Scientist: The target is an oxidoreductase Fe-S subunit, with this sequence: MKQYGFYIDSSKCTGCKTCQLSCKDNKDLDVGVNFRRIYEYAGGDWLKEGEIYRQSVYSYYLSIACNHCDEPACTKVCPSGAMHKREDGFVVVDEEVCIGCKYCTMACPYGAPQYNEEKGHMTKCDGCYERVGQGLEPICVGSCPLRALEFGPIAELREKYGTNADVAPLPSSLITKPNIVIKPNRNARPTDDQTGHLANPKEV

The starting binder is this nanobody: QLQLVESGGGLVQAGGSMRLSCAASRNDEIIIMGWHRQAPGKQRELVAKIIDTFTYYADSVKGRFTISRDNTKNTVYLQMNSLKVEDTAVYYCAAIWRPDLQLYWGQGTQVTVSS

Colleague: All the structures and outcomes we discuss are computed predictions, unverified by measurement.

Scientist: The first step is I96W in the binder's CDR3, numbering straight along the chain rather than by an antibody scheme. What is its expected effect on binding?

Colleague: It is expected to diminish binding. Binder I96 rests against A107 in a target helix, and with tryptophan there the nanobody has no reliable placement. The indole is probably too bulky for a space that suits isoleucine. The starting sequence remains the working design.

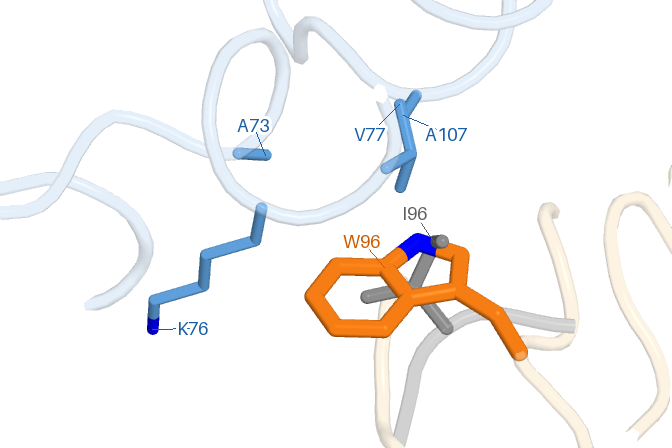
Binder mutation I96W is shown near target A73, K76, V77 and A107, with the old side chain gray, the new one orange and target residues blue. These views use one predicted model apiece and draw its polar contacts as dashes; the text counts only contacts that most of the models share.

Scientist: Should L103N, also in CDR3, bind worse than the working design?

Colleague: Yes, it is predicted to bind worse. Binder L103 lies against target V77 and Y103, whereas the asparagine variant's position is uncertain. A polar amide is presumably a poor partner for that hydrophobic patch, so leucine stays.

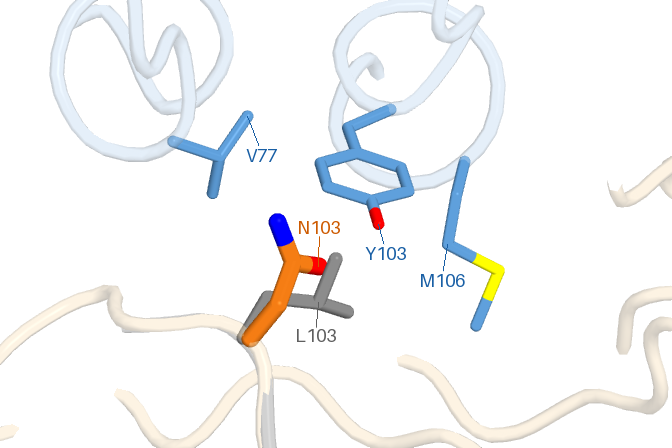
L103N is laid onto the working design's pose beside target V77, Y103 and M106.

Scientist: Give me the expected outcome of L103F relative to the working design.

Colleague: Binding is likely impaired. Phenylalanine is hydrophobic too, yet no convincing arrangement replaces leucine's contacts with target V77 and Y103. This suggests that shape matters as well, and that a flat ring fits less well than a branched chain.

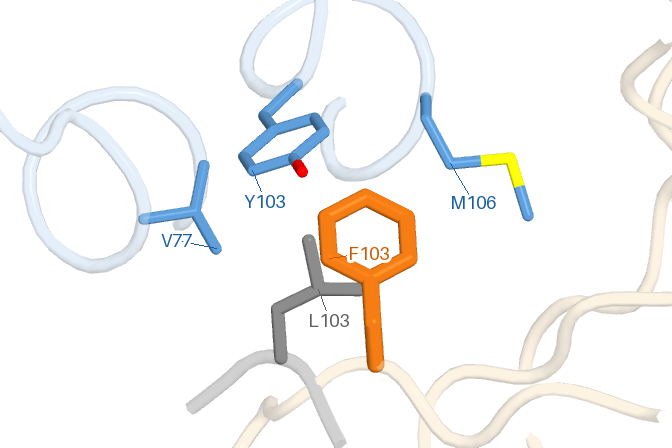
L103F is shown with target V77, Y103 and M106.

Scientist: What should K49I, in CDR2, do to binding?

Colleague: It is expected to weaken it. Binder K49 donates hydrogen bonds to the backbone of target T105 and C108 while lying against M106. Isoleucine's side chain cannot form those bonds, which may be why the variant has no well-defined binding mode.

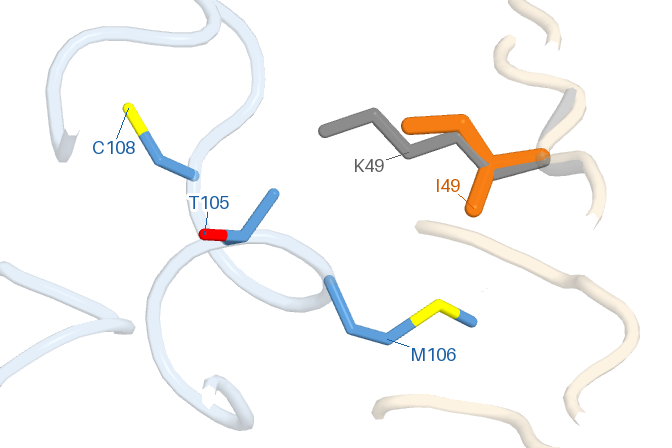
K49I is overlaid on the working design's pose near target T105, M106 and C108.

Scientist: Would the I96M variant bind less well than the working design?

Colleague: Yes, that is the prediction. Methionine is nonpolar, but longer and more flexible than isoleucine, and the modelled complex becomes uncertain. The contact with target A107 may depend on a compact, branched side chain.

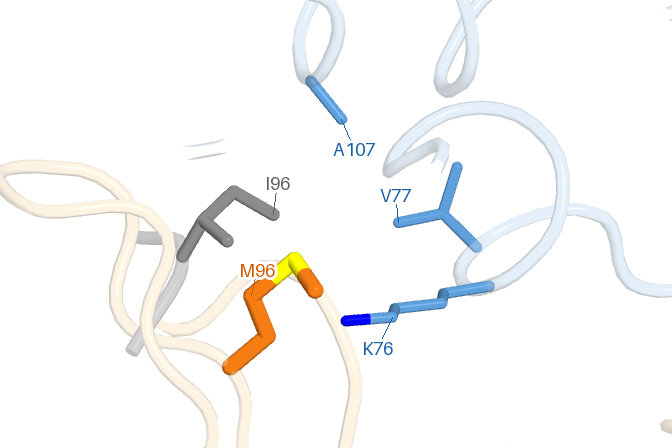
I96M is shown beside target K76, V77 and A107.

Scientist: How is K49T expected to compare with the working design?

Colleague: It likely binds less well. Threonine can form hydrogen bonds, but is probably too short to reach the backbone of target T105 and C108 as lysine does. No dependable placement emerges, and binder K49 stays.

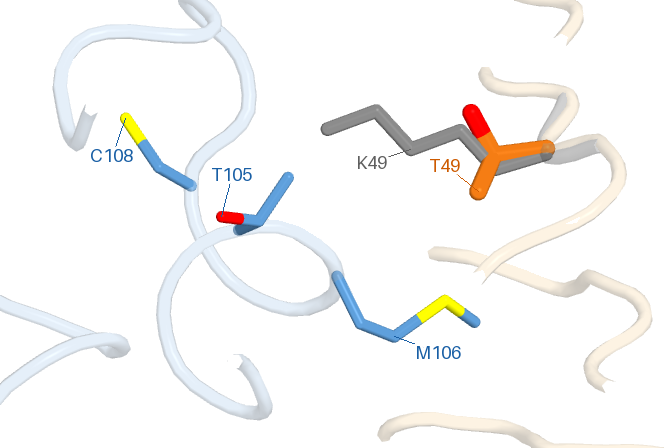
K49T is laid onto the working design's pose beside target T105, M106 and C108.

Scientist: What is the expected effect of A94W, at the base of CDR3?

Colleague: Essentially no change in binding is expected. Binder A94 only grazes target M106, and tryptophan makes fuller contact. Binder W105 also gains contact with that methionine, but binder I32 and K49 stop packing against it. The gains and losses seem to cancel, so the mutation is not kept.

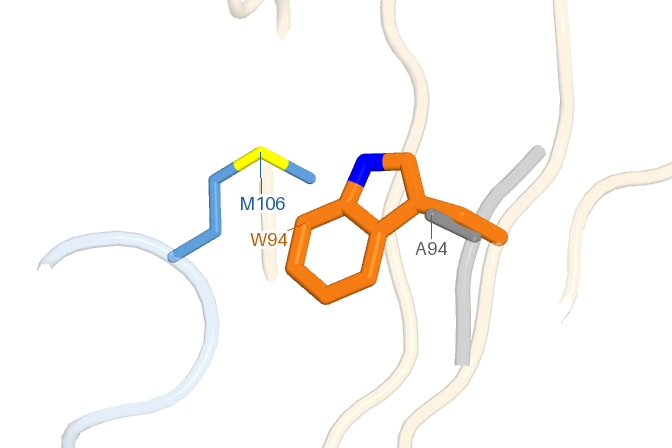
A94W is shown next to target M106.

Scientist: Should F54L, in CDR2, bind worse than the working design?

Colleague: No, it is predicted to bind better. Binder F54 sits against target P169, while the smaller leucine lightly brushes P109, P169 and P171. Elsewhere, binder L46 gains contact with target T105, and binder T53 loses its packing against target Q194. Leucine may let the nanobody settle more comfortably beside these prolines, though the contacts do not clearly explain the gain. F54L joins the working design.

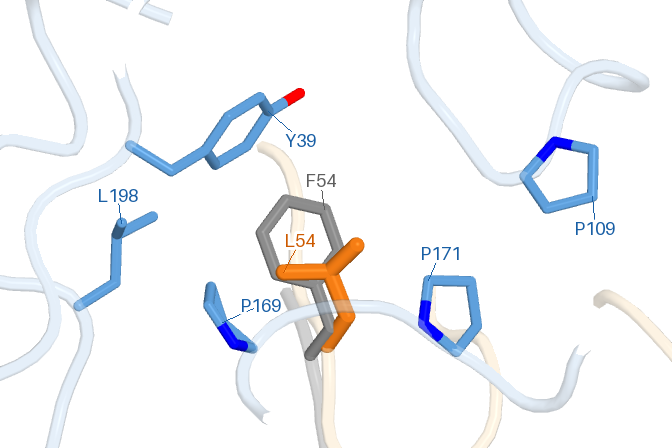
F54L is shown among target Y39, P109, P169, P171 and L198.

Scientist: Give me the expected outcome of binder L103Y on that background.

Colleague: Binding is likely to be severely impaired. Leucine's fit against target V77 and Y103 gives way to an uncertain complex. As with phenylalanine, the ring may be a poor shape, and burying its hydroxyl without a partner could add a further cost.

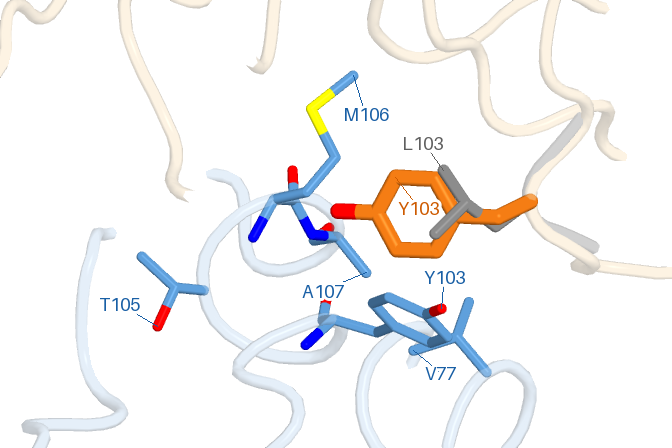
Binder L103Y is overlaid on the working design's pose near target V77, Y103, T105, M106 and A107.

Scientist: What should L54G do to binding?

Colleague: It is expected to diminish binding greatly. Glycine removes leucine's light contacts with target P109, P169 and P171, and the nanobody can no longer be placed reliably. Some side-chain volume may be needed here, or glycine may loosen CDR2 too much. L54 stays.

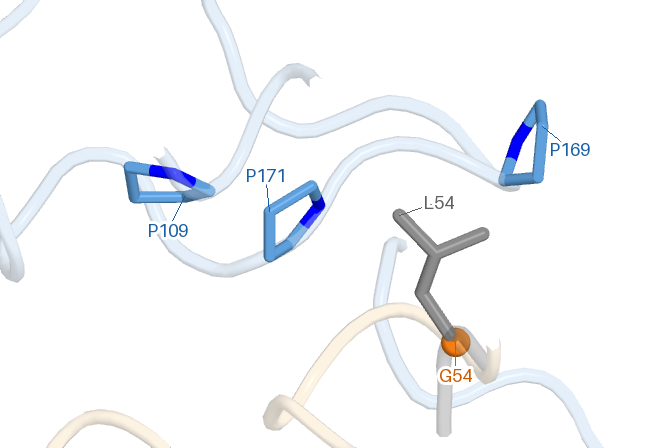
L54G is laid onto the working design's pose beside target P109, P169 and P171.

Scientist: Would R98N, in CDR3, bind less well than the working design?

Colleague: No, it is expected to bind better. In the working design, binder R98 forms a salt bridge with target E71, hydrogen-bonds to the backbone of L174 and I175, and leans on I175. It also lies near the positive charge of target K177. Asparagine makes no persistent target contact. Relieving that repulsion, or avoiding the cost of immobilizing a long side chain, may outweigh the lost interactions. R98N is carried forward with F54L.

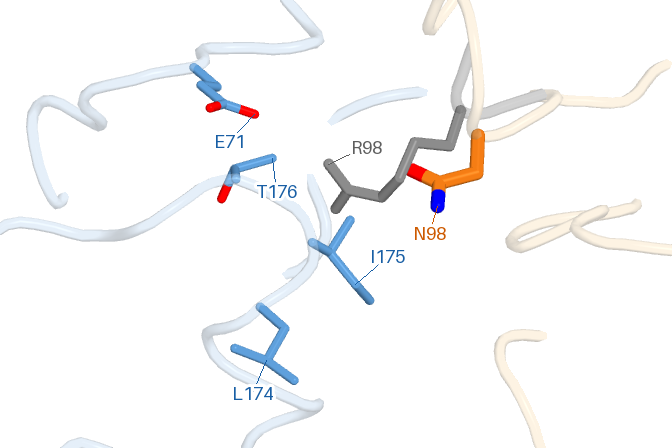
R98N is shown with target E71, L174, I175 and T176.

Scientist: How is D52G, in CDR2, expected to compare with the working design?

Colleague: Binding is likely comparable. Binder D52 has no consistent target contact. Glycine just skims target D192, and neighboring binder T53 comes to rest against the same residue. These adjustments apparently add little, so D52 stays.

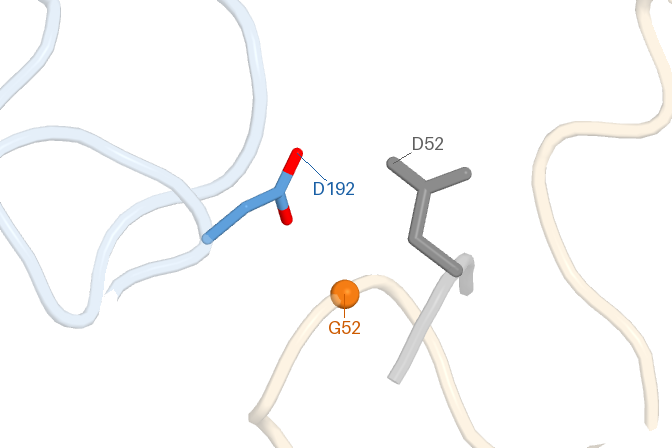
D52G is shown beside target D192.

Scientist: What is the expected effect of D52H?

Colleague: It is expected to reduce binding. Unlike aspartate, histidine presses against target P171 and D192 and hydrogen-bonds to the backbone of S172. Those new contacts do not explain the decline, and they show that touching more of the target need not improve a design.

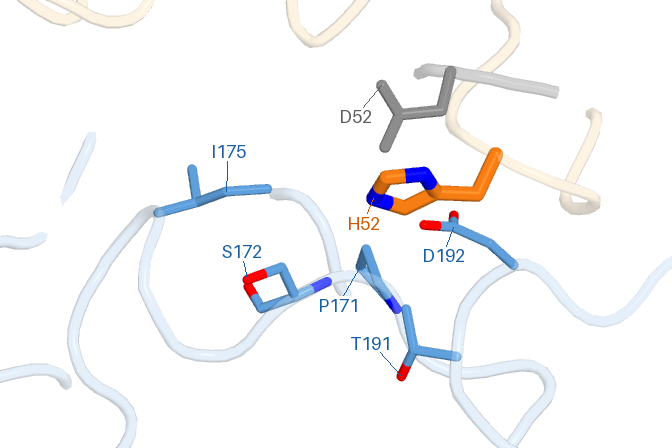
D52H is shown among target P171, S172, I175, T191 and D192.

Scientist: Should I96F bind worse than the working design?

Colleague: Yes, it is predicted to bind far worse. With a phenyl ring replacing the isoleucine against target A107, there is no trustworthy bound arrangement. Taken with tryptophan and methionine, this suggests a snug site that tolerates neither extra length nor aromatic bulk.

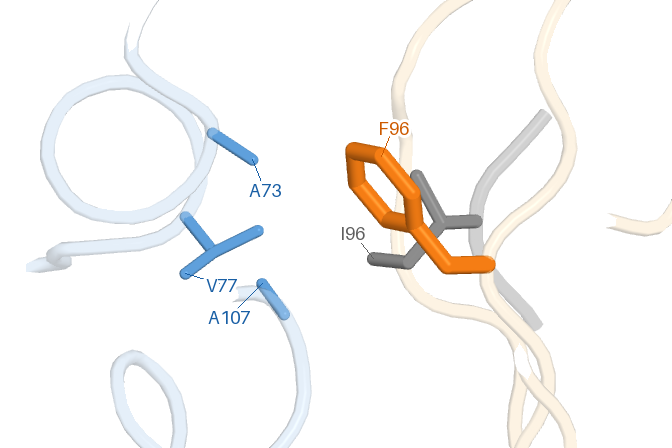
I96F is shown near target A73, V77 and A107.

Scientist: Give me the expected outcome of I31P, in CDR1.

Colleague: Binding is likely much improved. Proline lies against target I175, as isoleucine does. Binder Q102 gains contact with target K76, while binder I32 loses contact with target A107. That exchange hardly accounts for so large a gain, but proline restricts the backbone and may hold CDR1 in a favorable shape. I31P joins F54L/R98N in the working design.

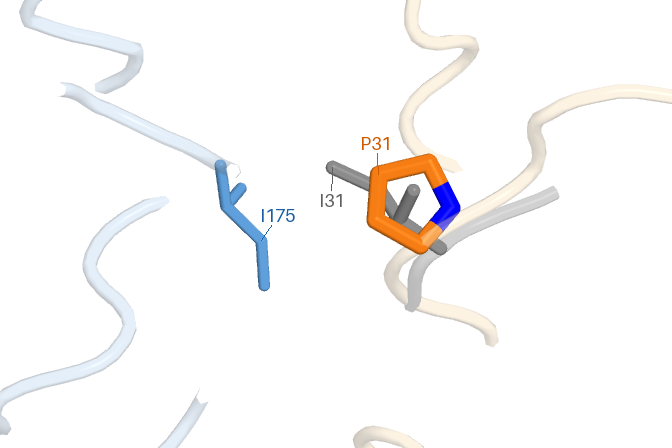
I31P is shown next to target I175.

Scientist: With that proline in place, what should D52G do to binding?

Colleague: Again, it is expected to make little difference. Aspartate and glycine now both make only glancing contact with target D192, so the binder's side chain here seems to contribute little. The working design keeps D52.

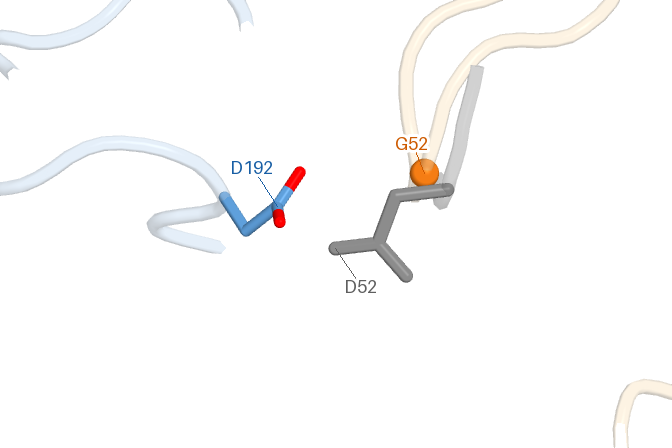
D52G is shown with target D192.

Scientist: Would K49L bind less well than the working design?

Colleague: Yes, its predicted binding is much weaker. Binder K49 now hydrogen-bonds to the backbone of target T105, M106 and C108, besides lying against M106. Leucine offers only nonpolar contact, and the variant's placement is unresolved. Like isoleucine and threonine, it lacks the long reach and terminal ammonium group that these backbone carbonyls appear to need.

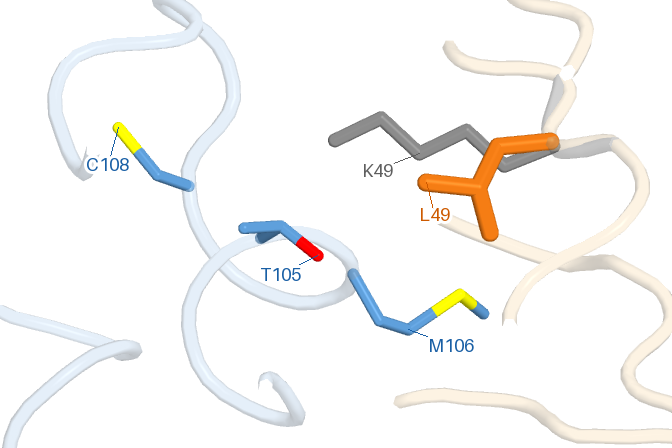
K49L is overlaid on the working design's pose near target T105, M106 and C108.

Scientist: Which design comes out best overall?

Colleague: The I31P/F54L/R98N variant, which is predicted to bind far better than the starting nanobody and has a confidently modelled interface. Its sequence is: QLQLVESGGGLVQAGGSMRLSCAASRNDEIPIMGWHRQAPGKQRELVAKIIDTLTYYADSVKGRFTISRDNTKNTVYLQMNSLKVEDTAVYYCAAIWNPDLQLYWGQGTQVTVSS

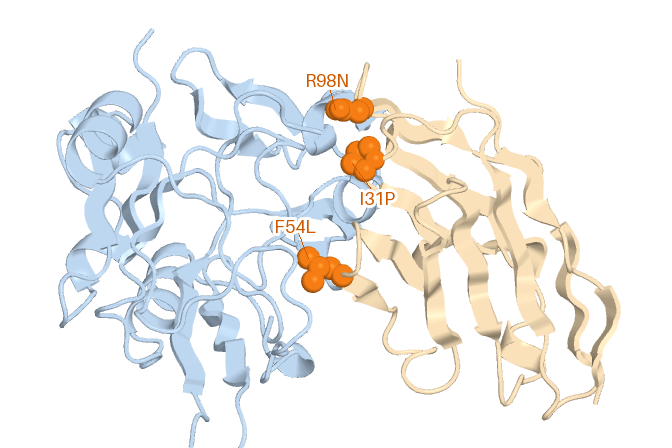
The whole final complex is shown with the target pale blue, the binder pale orange and the I31P/F54L/R98N side chains as orange spheres.

Scientist: What does this target want from a binder?

Colleague: The predictions favor a lysine at binder position 49, bonding to the backbone of target T105, M106 and C108, together with closely fitted aliphatic side chains: binder I96 against target A107, and binder L103 against target V77 and Y103. Every replacement tried at these positions lowers predicted binding.

Around them, the predictions favor proline at binder position 31 beside target I175, leucine at 54 beside target P171, and neutral asparagine over arginine at 98. The final model also places binder H36 on target M106, binder I51 on target P109 and P171, and binder W105 on target Y103. Binder L101 and Q102 meet target K76, and binder T53 hydrogen-bonds to target Q194, though no step tests these supporting positions.

The predictions argue against shorter, uncharged residues at binder position 49, longer or aromatic ones at 96, an amide or aromatic ring at 103, glycine at 54 and histidine at 52. On this surface, they favor preserving the backbone hydrogen bonds and the close aliphatic fit over adding bulk to gain contacts.